User: The target is a bacteriophage protein of the PF04883 family, from Peptostreptococcaceae.

Target sequence: MSVDYSQFIAFRDKFERLSNEFETFLKQFLIKQALDVLAKTKRNSPVDTGLLRNSWTIGEVVRDGDVLKVTISNPVEYAKYVEYGHIDRSHSKWINGQFMCSLSIIDVKKKMPQRFQREFETWFASFNM

Starting minibinder sequence: MSEFLKEFLKQAFEALLKYVTEKFKNDEPLSIKEFKRFVLRKLIETSKAKGQGELAEALKEILKEEEK

The predicted pose of the binder on its target:
């Protein structure tokens, strides 16, 4: 099959549209996954630290150079000690971390390939029209 | 839409799906420039395999623009 100039222009236009709309779709997909992480992290946060539980937040999806990323964070200073563990005030024993955010991230990441495939198939069917 | 564009979009879809799912499985970052280059390289490979040399050369020119 040969390609004439008009087919080449149509190809370039469609490829640029695909690239731009795919980036938008991907940002929306990533924020959905981050919201799932946020919900799981809040559920798994200790009850006796209500400030800690209520202070988990997510940022926007941002471009860092060419890479898309989204951040989950907690501004409460002691959050890192609850998440990762610490030495007690008597300096006699280690208190194990609860890993409420880290485990939530791992759980969602395990599901992301299958979730992406399902949502991308739906998105592409609509784009190809 | 022409049969050329339909086949091209199907190949781009398959390349994008493979690229992103492999990145998620390997816990690797997603690069906007890399997915474009990955798709173009797969399309060039397929065009050569089908004996579509003029298309392959046109796709190579687009890839050069993306790599500058």
């Amino acid at each position: 099959m040969s390609v004439d100039y008009s087919q080449f222009i149509a190809f370039r236009d469609k490829f640029e549209r695909l690239s731009n709309e795919f980036e938008t779709f991907l940002k929306q997909f990533l924020i959905k996954q981050a919201l799932d992480v946020l919900a799981k992290t809040k559920r798994n946060s200790p009850v006796d630290t209500g400030l800690l539980r209520n202070s988990w937040t997510i940022g926007e999806v941002v471009r860092d150079g060419d890479v898309l990323k989204v951040t989950i964070s907690n501004p409460v200073e002691y959050a890192k000690y609850v998440e990762y563990g610490h030495i007690d005030r008597s300096h006699s024993k280690w208190i194990n971390g609860q890993f409420m955010c880290s485990l939530s991230i791992i759980d969602v990441k395990k599901k992301m390939p299958q979730r992406f495939q399902r949502e991308f198939e739906t998105w592409f069917a609509s784009f190809n029209m | 839409m022409s049969e050329f564009l339909k086949e091209f979009l199907k190949q781009a879809f398959e390349a994008l799906l493979k690229y992103v799912t492999e990145k998620f499985k390997n816990d690797e970052p997603l690069s906007i420039k890399e997915f474009k280059r990955f798709v173009l390289r797969k399309l060039i490979e397929t065009s050569k395999a089908k004996g579509q040399g003029e298309l392959a050369e046109a796709l190579k020119e687009i890839l050069k623009e993306e790599e500058k």

Expert: All structures and effects discussed here come from computation, not from experiment.

User: What happens with isoleucine in place of both Phe24 and Lys25 of the binder?

Expert: Predicted affinity falls sharply. Phe24 nestles among the target's Phe29, Leu30, Met112, Pro113 and Phe116, and the smaller isoleucine no longer reaches the first two, probably leaving this hydrophobic pocket underfilled. Position 25 still touches the target's Pro113.

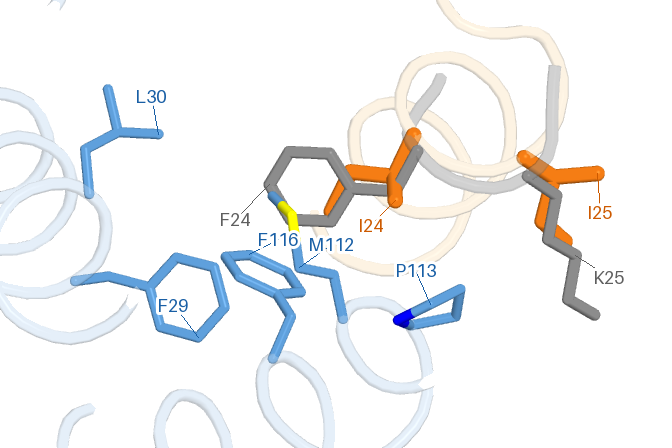
Isoleucines in place of Phe24 and Lys25 near the target's Phe29, Pro113 and Phe116, with old side chains gray, new ones orange and target residues blue. Each close-up shows one of several predicted models, with close polar atoms joined by dashes; the text follows the consensus of the predictions, so the two can differ.

User: And valine in place of Leu17, with serine in place of Leu30?

Expert: The modelled interaction gets weaker. Leu17 lies against the target's Phe116, Gln117 and Phe120, while the binder's Leu30, in a loop, touches target Leu26 and forms a backbone hydrogen bond with target Leu68. Neither shorter replacement keeps a steady contact, and the binder docks differently.

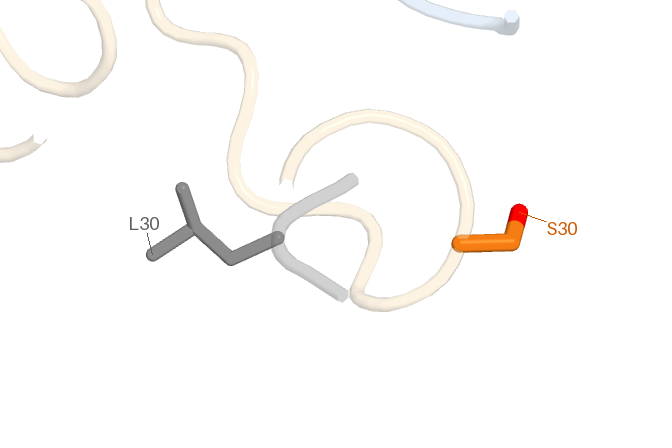
Serine in place of binder Leu30, with the old binder laid onto the new pose and no target residue close enough to draw.

User: What about methionine in place of both Phe13 and Phe35?

Expert: This candidate is predicted to boost binding and becomes the parent sequence. Met13 keeps the target's Phe120 and Phe124 but leaves Glu121, and Met35 keeps target Phe22. The binder's Ser31 and Lys33 gain hydrogen bonds to target Asp66. Flexible methionines may settle more easily against the aromatic rings, though neither can be credited alone.

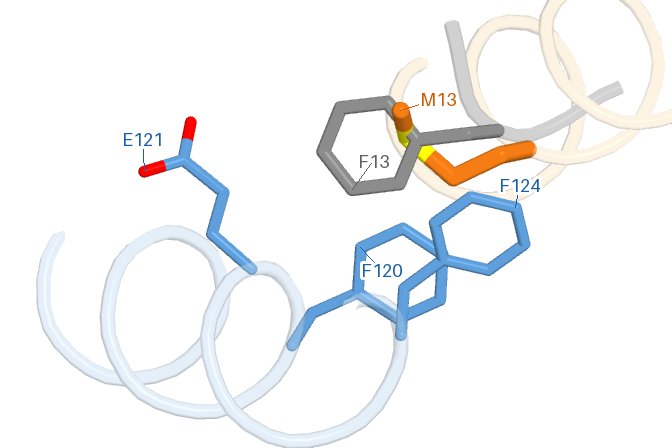
Methionine in place of Phe13, beside the target's Phe120, Glu121 and Phe124.

User: Aspartate in place of Ile32, and isoleucine in place of Leu40?

Expert: Predicted affinity decreases. Asp32 keeps the backbone bond to target Asp66 and forms a salt bridge with target Arg63, but gives up isoleucine's packing against the target's Glu23 and Leu68, and puts a negative charge near that glutamate. Ile40 loses leucine's contact with target Phe15. Either loss could matter.

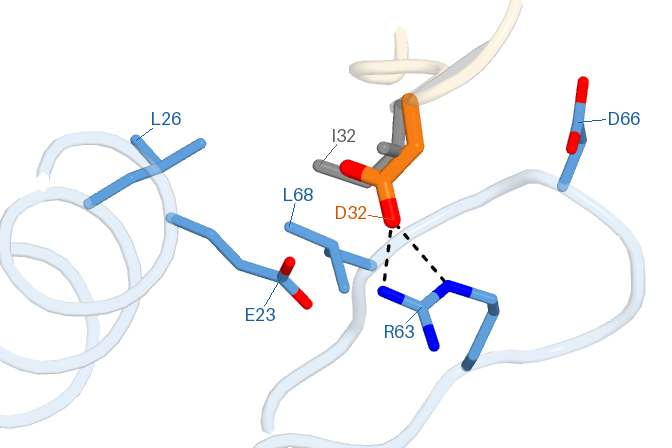
Aspartate in place of Ile32, among the target's Glu23, Arg63, Asp66 and Leu68.

User: How about leucine in place of Val20 and phenylalanine in place of Leu43?

Expert: The pair is predicted to impair binding. Leu20 touches the target's Phe22 and Phe116, as valine does, and Phe43 newly reaches its Phe11 and Phe15. However, the binder's Phe24 slips off target Leu30, and its Leu16 off target Leu18. The added bulk may disturb the fit nearby.

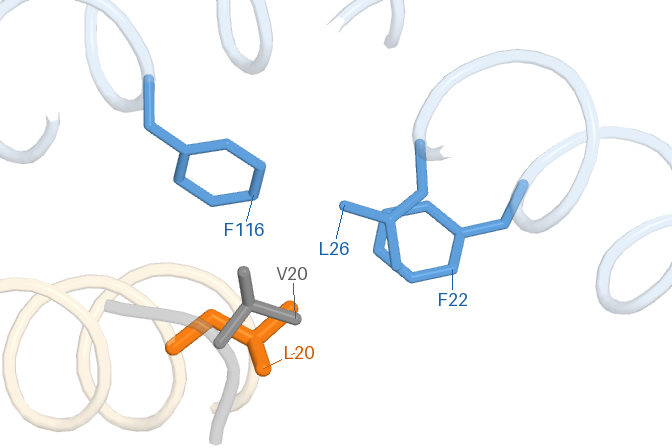
Leucine in place of Val20, near the target's Phe22, Leu26 and Phe116.

User: Valine in place of Leu16, with histidine in place of Phe24?

Expert: The modelled interaction weakens. His24 hydrogen-bonds to the backbone of target Lys109 but abandons the target's Phe29, Leu30 and Phe116, suggesting that a polar ring suits this greasy pocket poorly. Val16 also falls short of target Leu18.

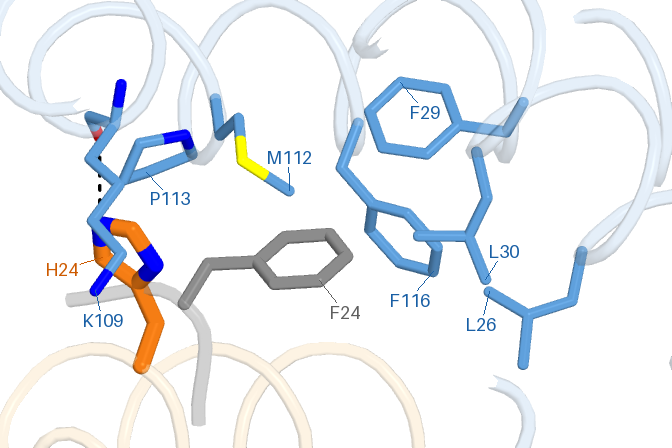
Histidine in place of Phe24, with the target's Phe29, Leu30, Lys109 and Phe116.

User: What do phenylalanine in place of Lys25 and leucine in place of Ser31 do?

Expert: They are predicted to diminish binding greatly. In the parent sequence, Lys25 touches target Pro113 and Ser31 hydrogen-bonds to target Asp66. Leucine's side chain cannot make that bond, but the candidate has no reliable docked position, so the cause is uncertain.

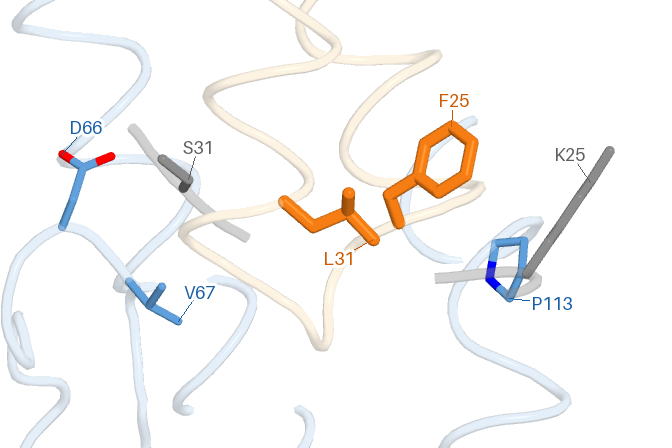
Phenylalanine in place of Lys25 and leucine in place of Ser31, laid onto the parent's pose near the target's Asp66, Val67 and Pro113.

User: Alanine in place of Phe24, and arginine in place of Lys33?

Expert: Predicted affinity drops steeply. Of the target's pocket, alanine touches only Pro113, presumably leaving a cavity. Arg33 stays against target Asp66, but the hydrogen bonds to it from binder positions 31 and 33 vanish, as does the loop's backbone bond to target Leu68.

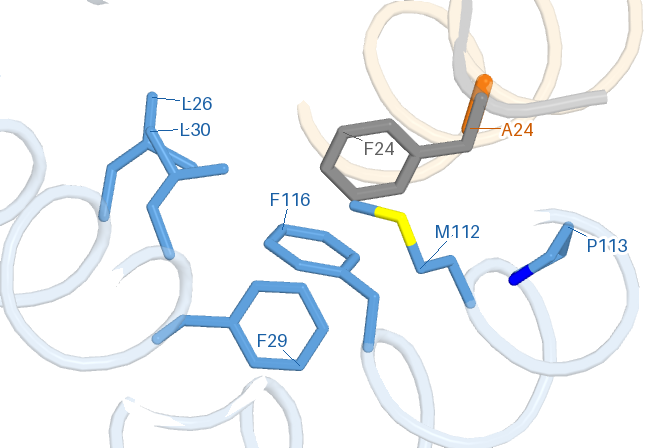
Alanine in place of Phe24, facing the target's Phe29, Leu30, Met112, Pro113 and Phe116.

User: What about tryptophan in place of Leu17 and methionine in place of Val39?

Expert: Predicted binding is essentially unchanged, so the parent sequence stays. Trp17 keeps the target's Phe116 and Phe120 while losing Gln117, and Met39 meets target Phe15 just as valine does. Both sites seem to have room for larger side chains.

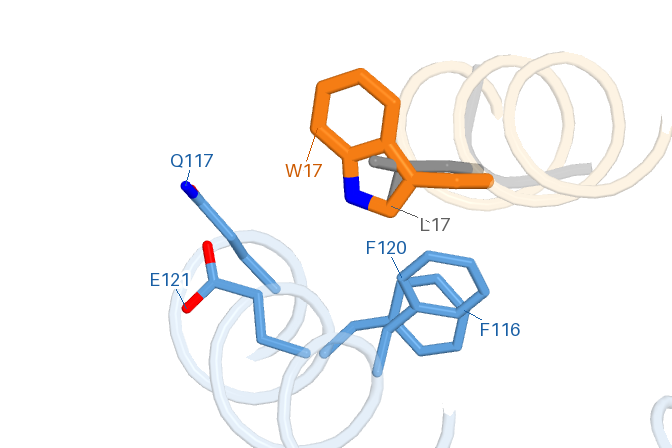
Tryptophan in place of Leu17, beside the target's Phe116, Gln117 and Phe120.

User: And tryptophan in place of both Val39 and Gln52?

Expert: The modelled interaction holds about level. Trp39 extends beyond the target's Phe15 to Leu18 and Ser19, while the binder's Leu16 loses that same Leu18, so contact may simply be redistributed. Position 52 only grazes target Met1 either way.

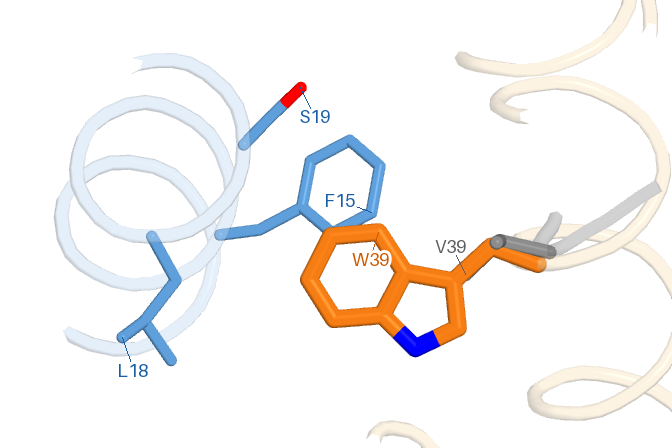
Tryptophan in place of Val39, near the target's Phe15, Leu18 and Ser19.

User: Isoleucine in place of Ala12, with alanine in place of Lys25?

Expert: Predicted affinity hardly moves. Ile12 makes fuller contact with target Leu18, but the binder's Leu16 again loses it. Ala25 only brushes target Pro113, which the binder's Thr21 now touches, so the lysine appears dispensable.

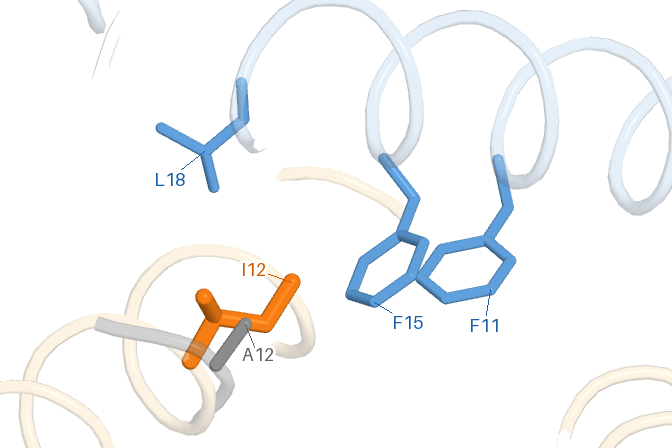
Isoleucine in place of Ala12, beside the target's Phe11, Phe15 and Leu18.

User: Tyrosine in place of Leu9, together with alanine in place of Phe24?

Expert: This is predicted to impair binding severely. Tyr9 improves on leucine's glancing contacts, touching the target's Lys14 and Leu18 and hydrogen-bonding to the Lys14 backbone. But Ala24 leaves the pocket nearly empty, and the loop's bond to target Leu68 breaks again. The missing ring is the likelier cause.

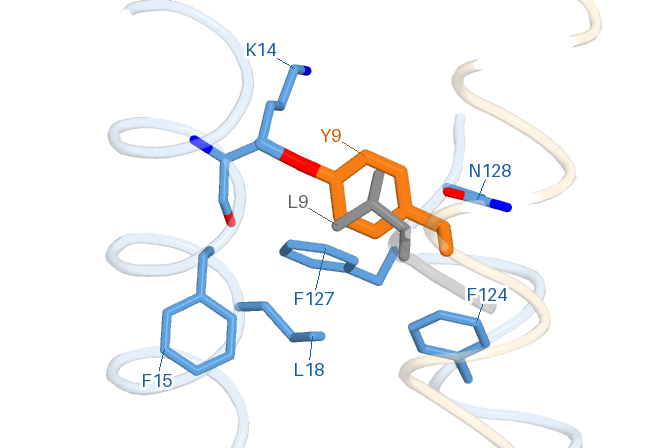
Tyrosine in place of Leu9, near the target's Lys14, Phe15 and Leu18.

User: What of lysine in place of Leu17 and asparagine in place of Ser31?

Expert: Predicted affinity rises, making this the new parent sequence. Lys17 still lies along target Phe120 and adds a salt bridge to target Glu121, plausibly suiting a spot where oily and acidic surfaces meet. Asn31 trades serine's hydrogen bond for close contact with the target's Asp66 and Val67. Either mutation could be responsible.

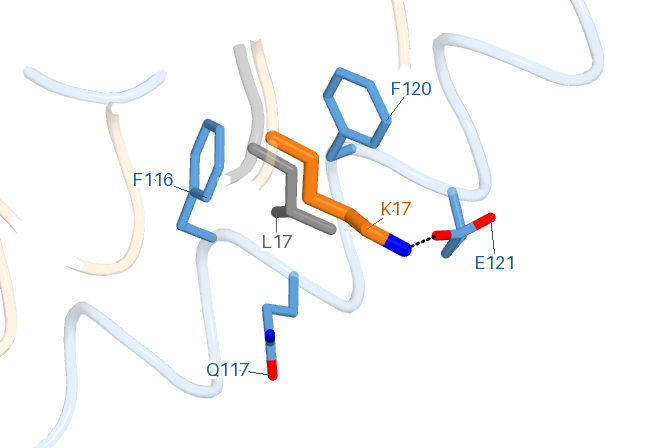
Lysine in place of Leu17, with the target's Phe116, Phe120 and Glu121.

User: And lysine in place of both Ala15 and Glu54?

Expert: The modelled interaction gets stronger, and both lysines join the parent sequence. Neither steadily touches the target, so the explanation is tentative. Glu54 sits near the target's Asp4, and replacing it removes a likely repulsion. The binder's first helix also shifts its contacts, with Met1 gaining target Phe11 and Phe8 losing it.

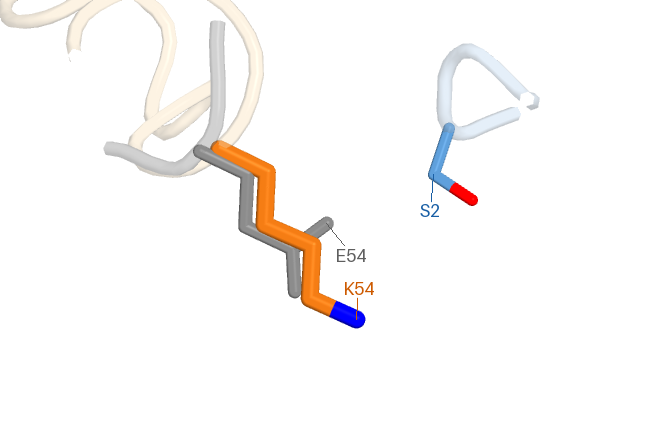
Lysine in place of Glu54, near the target's Ser2.

User: Glutamate in place of Leu5, with phenylalanine in place of Leu9?

Expert: Predicted affinity stays about the same. Glu5 exchanges the target's Val3 and Phe11 for a salt bridge with its Lys14. Phe9 gains the target's Lys14 and Phe15 but loses Met129. The gains and losses seem to cancel.

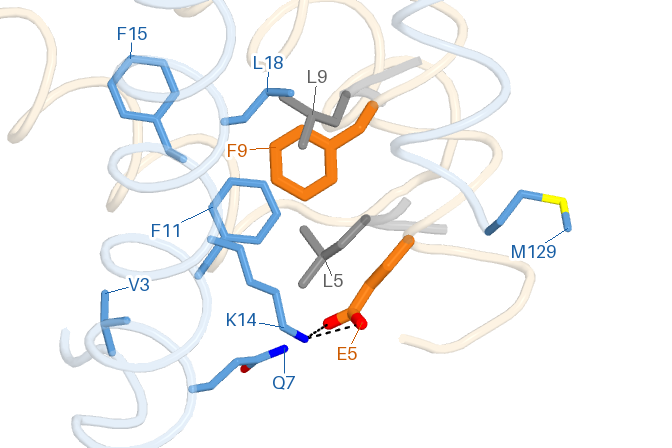
Glutamate in place of Leu5 and phenylalanine in place of Leu9, near the target's Phe11, Lys14 and Phe15.

User: Isoleucine in place of Leu5, and phenylalanine in place of Leu30?

Expert: These mutations are predicted to diminish binding. Ile5 keeps target Phe11 and swaps target Val3 for Gln7. Phe30 keeps target Leu26 but loses target Leu30 and the backbone bond to target Leu68. Serine here also loses that bond, suggesting that leucine's shape helps seat the loop.

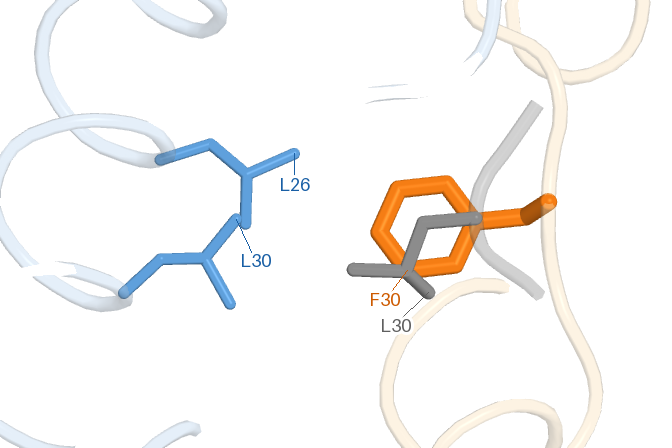
Phenylalanine in place of binder Leu30, beside the target's Leu26 and Leu30.

User: How about asparagine in place of Lys17 and glutamate in place of Ile32?

Expert: There is little change in predicted binding. Asn17 keeps the target's Gln117 and Phe120 without the Glu121 salt bridge, so that bridge may be optional. Glu32, though near the target's acidic Glu23, pairs with its Arg63 and preserves isoleucine's contacts, probably because it is longer than aspartate.

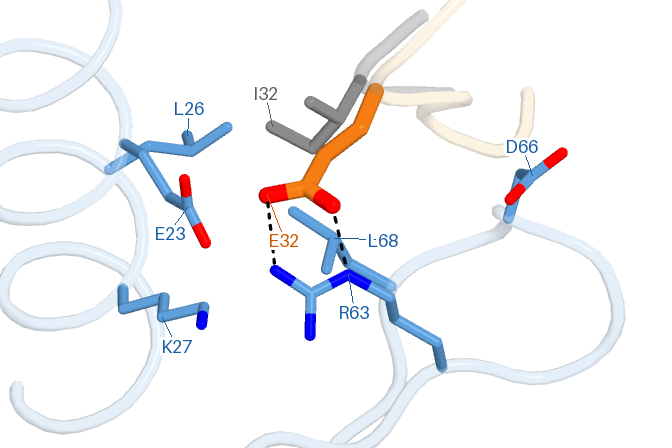
Glutamate in place of Ile32, among the target's Glu23, Arg63, Asp66 and Leu68.

User: Tryptophan in place of Phe24, with lysine in place of Leu30?

Expert: Predicted affinity decreases drastically. The binder finds no dependable placement, so new contacts cannot be read. Tryptophan may overfill the pocket that phenylalanine occupies, and lysine brings a charge to where leucine meets the target's Leu26 and Leu30.

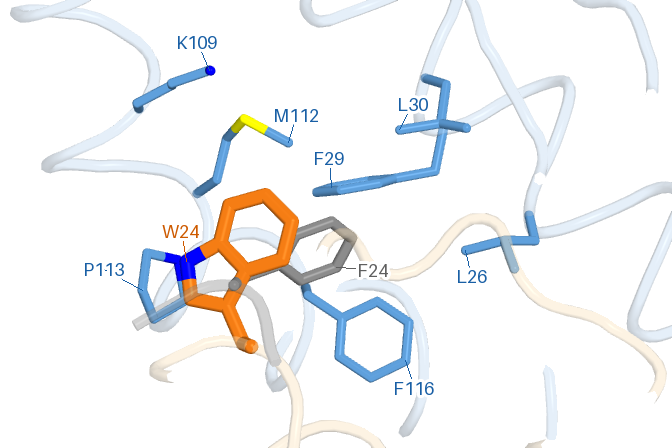
Tryptophan in place of Phe24, laid onto the parent's pose among the target's Phe29, Leu30, Met112 and Phe116.

User: Methionine in place of Leu9, and phenylalanine in place of Leu55?

Expert: The modelled interaction is about as strong as before. Met9 adds the target's Lys14 and Phe15 to leucine's contacts, while Phe55 moves from target Phe8 to Val3 and Phe11. The binder's Met1, Lys6 and Lys10 lose contacts, perhaps offsetting the gains.

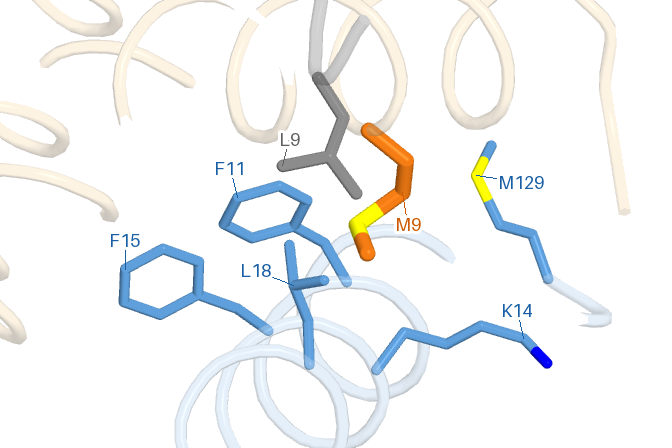
Methionine in place of Leu9, near the target's Phe11, Lys14, Phe15, Leu18 and Met129.

User: Which design is best overall, and what does this target want?

Expert: The best carries Met13, Lys15, Lys17, Asn31, Met35 and Lys54. Its predicted affinity is far above the starting design's, and its interface is modelled with confidence.

Final sequence: MSEFLKEFLKQAMEKLKKYVTEKFKNDEPLNIKEMKRFVLRKLIETSKAKGQGKLAEALKEILKEEEK

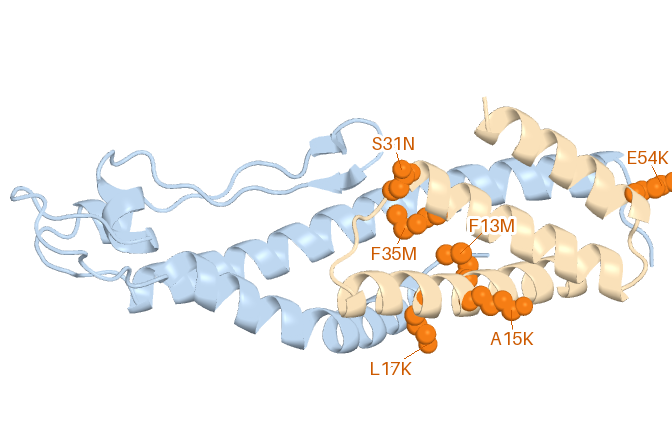
The whole final complex, with the target pale blue, the binder pale orange and side chains that differ from the start as orange spheres.

The predictions favor hydrophobic side chains fitted to the target's phenylalanine-rich helices. Above all, they favor keeping the binder's Phe24 in the pocket around target Phe29 and Phe116, and the binder's Leu30 in the loop that bonds to target Leu68. Every candidate altering either has lower predicted affinity, although each carries a second mutation.

They also favor methionines at binder positions 13 and 35, against target Phe120 and Phe22, along with Lys17 near target Glu121, Asn31 beside target Asp66, and lysines at 15 and 54. These arrive in pairs, so their separate worth is unknown. Position 32 seems to need enough length to reach target Leu68, as isoleucine or glutamate does, while positions 9 and 39 accept varied hydrophobic residues.

The predictions argue against smaller, polar or oversized residues at 24 and 30, against enlarging 20 and 43 together, against pairing Phe25 with Leu31 or Asp32 with Ile40, and possibly against a negative charge near target Asp4.